Designing a minibinder against ribosomal protein S8

A tyrosine stands on a helix of ribosomal protein S8 from Taphrinomycotina, offering a broad aromatic ring and a hydroxyl group beside an exposed strand. The starting binder, 66 residues long, meets this site mainly with its first helix and the following loop. All structures and outcomes here are computed, and no affinity has been measured.

Target sequence: MPSVHYLCSHLQNASRAYLAQTSVPATKLNLDICLGLYAHGLLGSVRRGSYWGPDTVYTPVTCDNISTRRIWVDLKYQMMVPVLKKMRAVSKPGRRQWMSAVHLARLTRQSVHFIPPLELGECLFIRTQKGVMEVREAIGLHLGGELLCRVS

Starting binder: DAEERRAMRAVMESGLSLIPVPDDPRRRRLLVEALERIGRELARGPPPPEEVRREKQAELERVAAQ

The two are predicted to dock like this:
């Protein structure tokens, strides 16, 4: 169940419900995507925590407690409109979408492999050999990767 | 960029919180600079003691609030 699909559905639903904050499981992939969202101004804050809330005392993540650990994020709203409007996974279970740097550059202007072109203001997060990053950064570094999610 | 991502991850892995980025460009630049400095410090050693963690968290909050 912990997947890019769950992350996207949960954050989008929470934003549409106008929640001040919400949490997702503390997996490495979820953290990497949340940090990307934060860097692009789509989240207000990012904190580690438990099911009950953000940590007030440092609690390291271990093999024993990983199932209870969460990443808490603050959601942003501007003039009563969610900053995080849409968030959709690109890959399907059992069907991962990979693109070279050349194909990613092309995707900013036109459809590639039945993936629609990026809209203005839309972010696309991908997993590269150098980590999870937004597609424009990957293009500048000449990196390809696995498409994770589109965010607008 | 890669340095920002490494700094943000180091901050998170050390138990600190990423705080809201100020709208003001000068305060935003100061916050990014503080994140990079603190991230480098935290990446070099063992996990920080609770007192150090609280000090660094308060520093981030002060920089953003100026």

That tyrosine is the target's Y38. Each design makes replacements in the binder and is compared with the current lead, initially the starting sequence.

The first design makes L18I in the loop, where leucine rests against the target's Y38 and V46 and forms a backbone-to-backbone hydrogen bond with V46. Predicted binding is sharply reduced. No reliable bound arrangement emerges. Isoleucine is just as hydrophobic but differently branched, so shape may matter here.

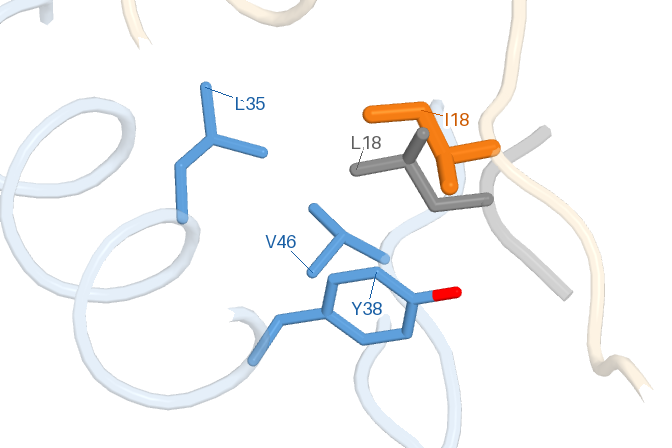
L18I near the target's L35, Y38 and V46, with the old side chain gray, the new one orange and target residues blue. In every panel, a dashed line is a polar contact in that particular model; some don't hold up in repeat predictions, and the text doesn't count them.

Next door, I19P replaces an isoleucine whose backbone hydrogen-bonds to the target's Y38. This is predicted to be advantageous, and the design becomes the current lead. The hydrogen bond persists, so the contacts do not explain the gain. Proline's ring restricts the backbone and may hold the loop in a suitable shape.

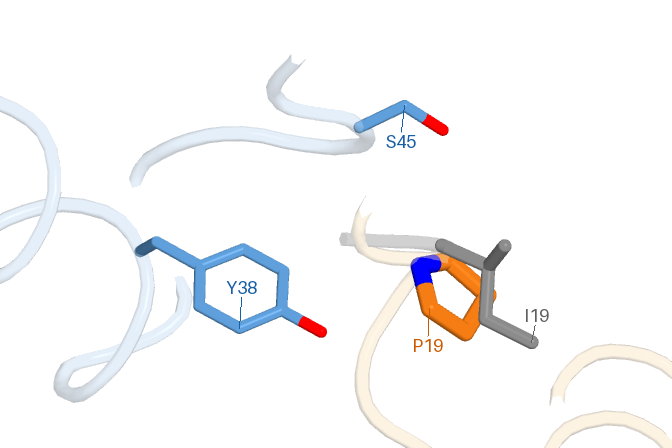
I19P beside the target's Y38 and S45.

L18V puts a smaller residue in place of the leucine lying against the target's Y38 and V46. The replacement is predicted to be severely damaging, and the binder cannot be placed with confidence. Valine probably cannot fill the space as leucine does.

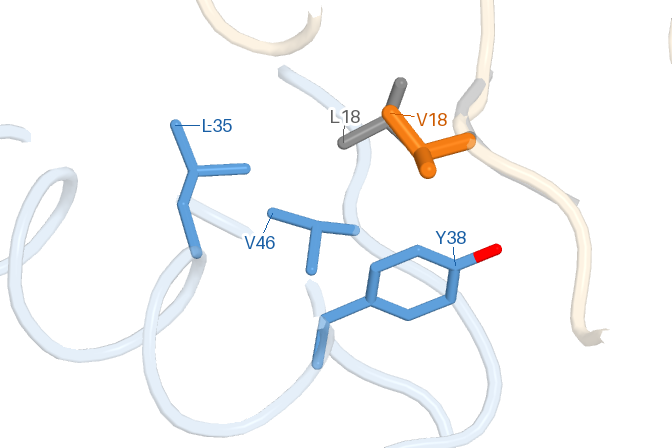
L18V with the target's L35, Y38 and V46.

In the first helix, M8A trims a methionine that contacts the target's L35, Y38 and A39. Predicted binding is essentially unchanged, and the current lead stays. Alanine only grazes L35, while the binder's R9 now leans on that residue, perhaps offsetting the loss.

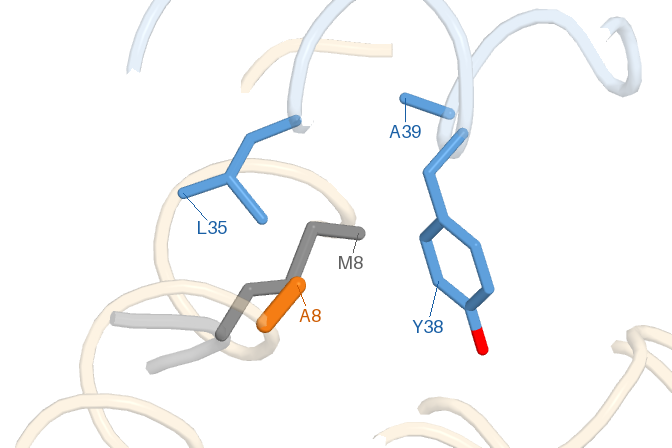
M8A facing the target's L35, Y38 and A39.

S17E changes a loop serine that sits against the target's R47. It is expected to enhance affinity and joins I19P in the current lead. Glutamate keeps the R47 contact and also reaches the target's S45, touching it and making a hydrogen bond. That added link probably helps, and a negative charge may suit the nearby arginine, although no salt bridge appears.

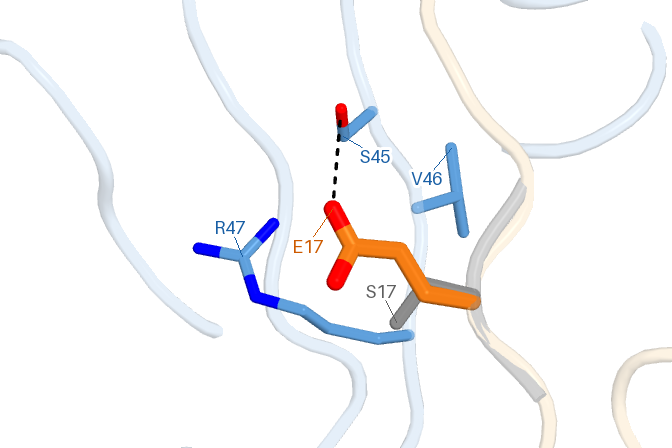
S17E alongside the target's S45, V46 and R47.

P19Q exchanges the proline whose backbone bonds to the target's Y38. A large drop in affinity is expected, and no dependable complex is modelled. Glutamine allows more backbone freedom than either proline or isoleucine, which supports the idea that this loop benefits from restraint.

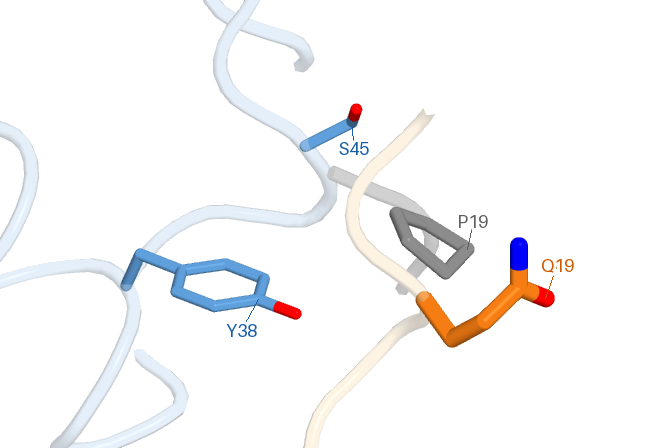
P19Q near the target's Y38 and S45.

L18M offers a flexible, unbranched chain where leucine meets the target's Y38 and V46. Predicted binding is greatly reduced. Methionine touches both residues, but its backbone bonds to the target's S45 instead of V46. The binder's E17 loses S45 and its R5 loses a hydrogen bond to the target's V132, despite new contacts for the first helix elsewhere. With isoleucine and valine also faring poorly, leucine's exact shape seems to keep the loop aligned with the strand.

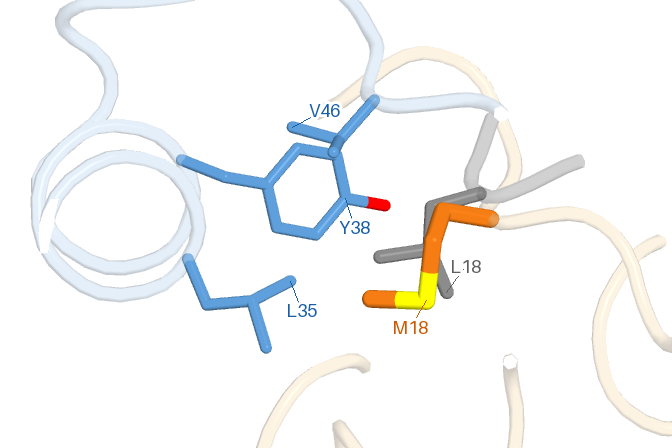
L18M among the target's L35, Y38 and V46.

V21R+E50W alters a loop valine touching the target's Y38 and a third-helix glutamate that brushes the target's V57 and Y58. The pair is predicted to be damaging. Arginine reaches the target's Y38, A39 and G41 and bonds to the A39 backbone, while tryptophan finds no lasting partner. The binder's R28 loses its own bond to A39, and its E17 loses S45. The new arginine may displace useful contacts, though neither replacement is isolated.

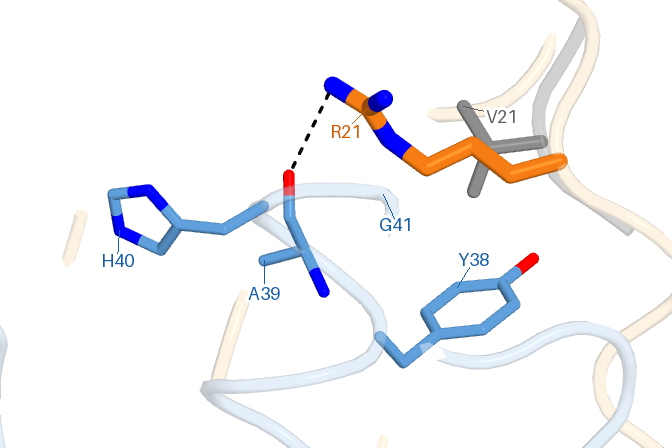
V21R with the target's Y38, A39, H40 and G41.

R9K+R53F changes two arginines: R9 touches the target's L31 and forms a salt bridge with its D32, while R53, in the third helix, lies against the target's Y58. Together they are expected to reduce affinity. Lysine keeps the salt bridge and trades L31 for the target's L35, and phenylalanine still meets Y58. With so much preserved, the contacts give no clear cause.

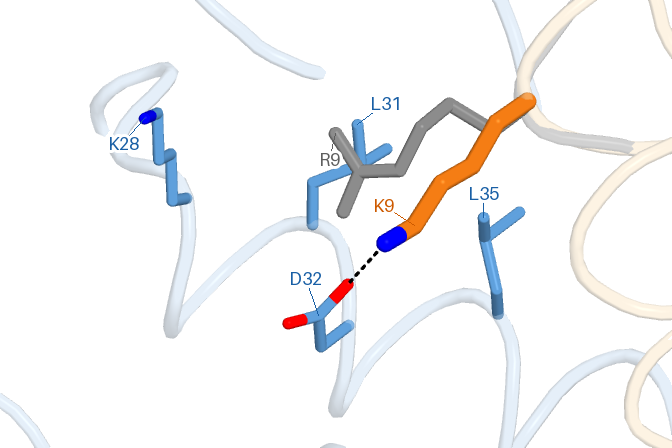
R9K near the target's K28, L31, D32 and L35.

V21I+E50L revisits the valine on the target's Y38 and the glutamate skimming its V57 and Y58. This combination is predicted to be tolerated, without displacing the current lead. Isoleucine adds contact with the target's A39, and leucine makes no consistent contact. There appears to be room for a slightly larger hydrophobic group at position 21.

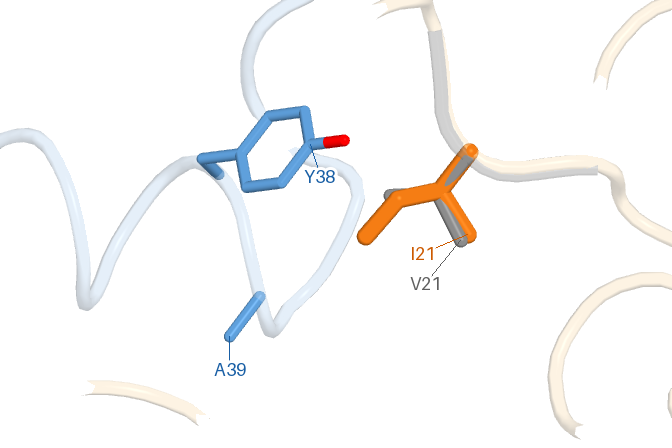
V21I beside the target's Y38 and A39.

M8R+E13R puts two arginines into the first helix, replacing the methionine against the target's L35, Y38 and A39 and a glutamate at the fringe of its R48 and Y58. Predicted binding is much reduced. R8 only skims L35 and A39, and R13 remains peripheral. The binder's E17 loses the target's S45, its P47 loses Y58, and its E4 approaches the target's like-charged E137. A charge on the hydrophobic patch may shift the binder, but this design alone cannot separate the replacements.

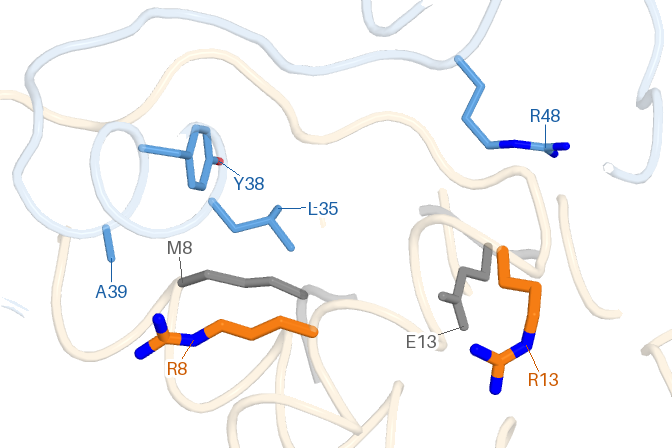
M8R+E13R with the target's L35, Y38, A39 and R48.

P20R replaces a loop proline in light contact with the target's G44 and S45. The change is expected to reduce affinity. Arginine extends to the target's K76, so placing positive charges together, loosening the loop, or both may be responsible.

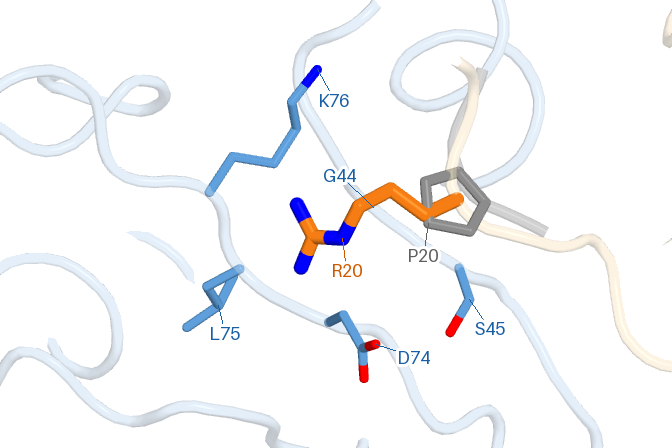
P20R near the target's G44, S45, D74, L75 and K76.

M12F+S14L changes a first-helix methionine resting on the target's V46 and R47 and a serine that grazes its Y58. Predicted binding is improved, and both replacements enter the current lead. Phenylalanine keeps those contacts and adds the target's L31, R48 and I71, although the binder's M8 lets go of L35. Leucine still only grazes Y58. The ring plausibly fills a hydrophobic space between helix and strands, but its contribution is not separated from that of S14L.

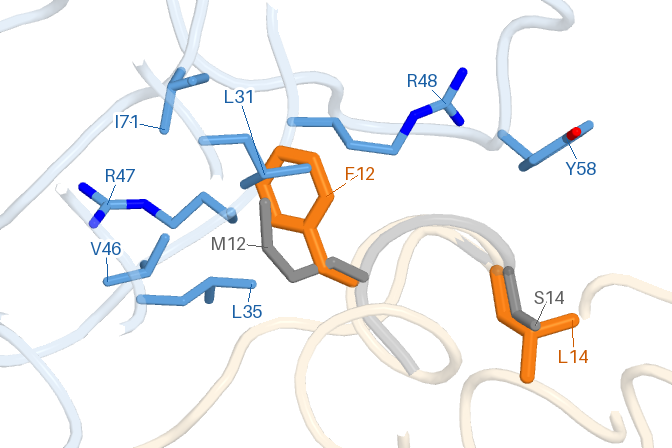
M12F+S14L with the target's L31, L35, V46, R47, R48, Y58 and I71.

E13R now comes alone, reversing the charge of a residue that lightly touches the target's L31, R48 and Y58. It is predicted to be tolerated and is not carried forward. Arginine stays at the margin of R48 and Y58, and the binder's M8 regains the target's L35. This points toward M8R as the trouble in the earlier pair, although the current lead has since changed.

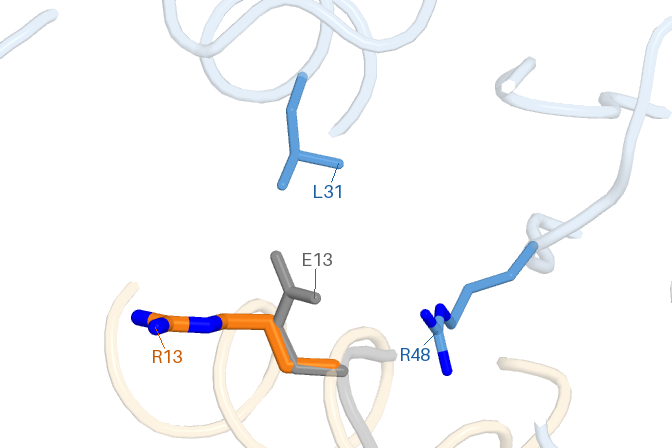
E13R near the target's L31 and R48.

L18I+L42A combines a change to the leucine on the target's Y38 and V46 with one in the second helix, at a leucine with no regular target contact. The design is predicted to be highly damaging and yields no trustworthy placement. The earlier L18I result suggests that replacement could be enough, so little is learned about L42A.

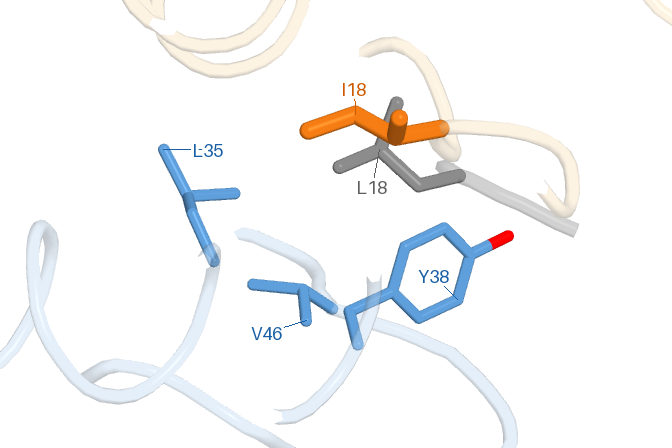
L18I, from L18I+L42A, with the target's L35, Y38 and V46.

L18I is then made by itself in the current lead, where leucine still contacts the target's Y38 and V46 and bonds to the V46 backbone. Predicted binding is again heavily reduced, with no convincing bound arrangement. The gains elsewhere apparently do not relax the need for leucine's shape.

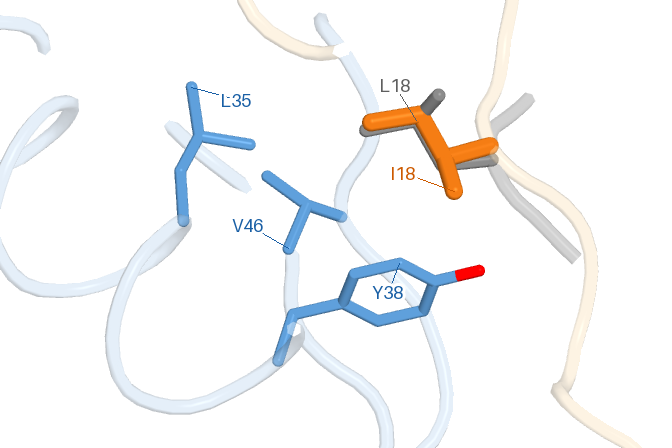
L18I alone beside the target's L35, Y38 and V46.

R9N substitutes a short, neutral side chain for the arginine that forms a salt bridge with the target's D32 and leans on its L35. This is expected to reduce affinity substantially. Asparagine keeps L35 but loses the bridge. The binder's F12 gains a backbone bond to the target's R48 but loses I71, and its E17 loses S45. The charge pair probably helps position the helix, though lysine kept it in a design that also declined.

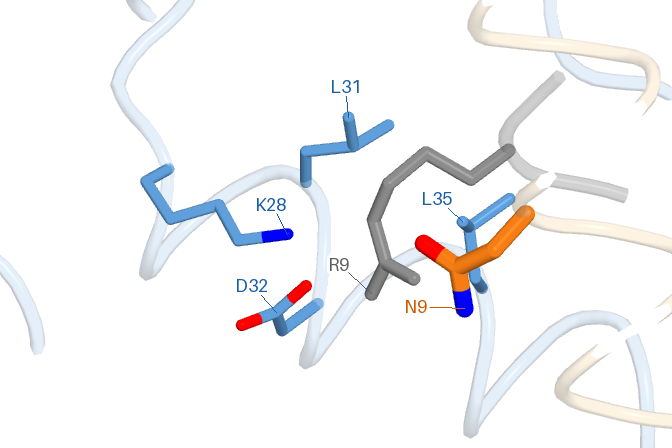
R9N facing the target's K28, L31, D32 and L35.

F12A removes the ring nestled among the target's L31, V46, R47, R48 and I71. Severe damage to binding is predicted. Alanine retains only a faint contact with R48, probably leaving empty a space that methionine partly fills and phenylalanine fills better.

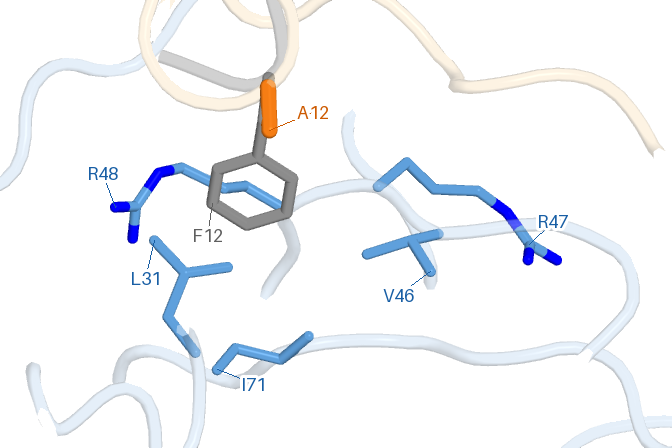
F12A with the target's L31, V46, R47, R48 and I71.

G15A+P20S changes two loop residues, a glycine just brushing the target's R48 and Y58 and the proline against its G44. Predicted binding is drastically reduced, and the binder has no reliable position. Glycine permits unusual backbone angles and proline limits them, so either replacement could disturb the loop.

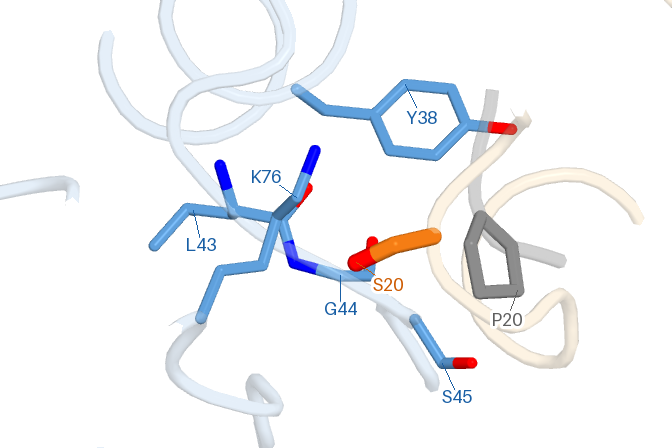
P20S, laid onto the earlier design's pose, near the target's Y38, L43, G44, S45 and K76.

The best design overall carries M12F+S14L+S17E+I19P. Its interface is modelled with confidence, and its predicted binding is greatly improved over the start.

Final binder: DAEERRAMRAVFELGLELPPVPDDPRRRRLLVEALERIGRELARGPPPPEEVRREKQAELERVAAQ

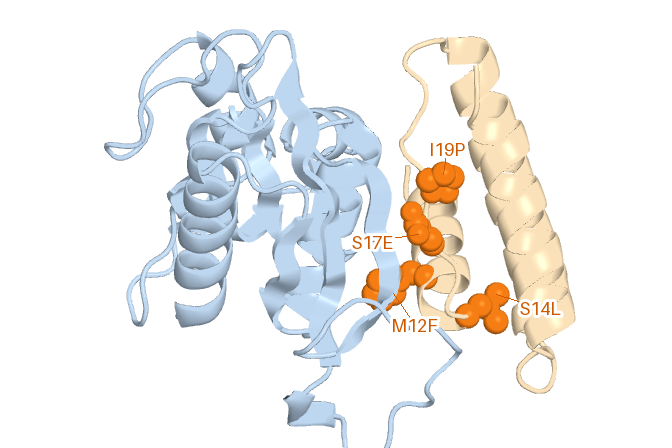
The whole final complex, with the target pale blue, the binder pale orange and side chains that differ from the start as orange spheres.

For this target, the predictions favor a firmly shaped loop laid along Y38 and the strand from G44 to R48. The binder's position 18 calls for leucine, touching the target's Y38 and V46 and bonding to the V46 backbone. Prolines suit positions 19 and 20, and valine or isoleucine suits 21. Glutamate is favored at 17, where it hydrogen-bonds to the target's S45 despite lying near the like-charged D74.

On the first helix, the predictions favor a large hydrophobic residue at position 12, with phenylalanine reaching the target's L31, V46 and I71, and arginine at 9 to pair with its D32. The binder's R5 also forms a salt bridge with the target's E137, but is never varied. Position 8 accepts alanine and position 13 either charge, while changes in the third helix show no benefit.

The predictions argue against even conservative replacements at binder position 18, glutamine at 19, arginine at 20, a short neutral residue at 9 and a small one at 12. With less certainty, they also discourage arginine at 8 or 21 and disturbing the glycine at 15.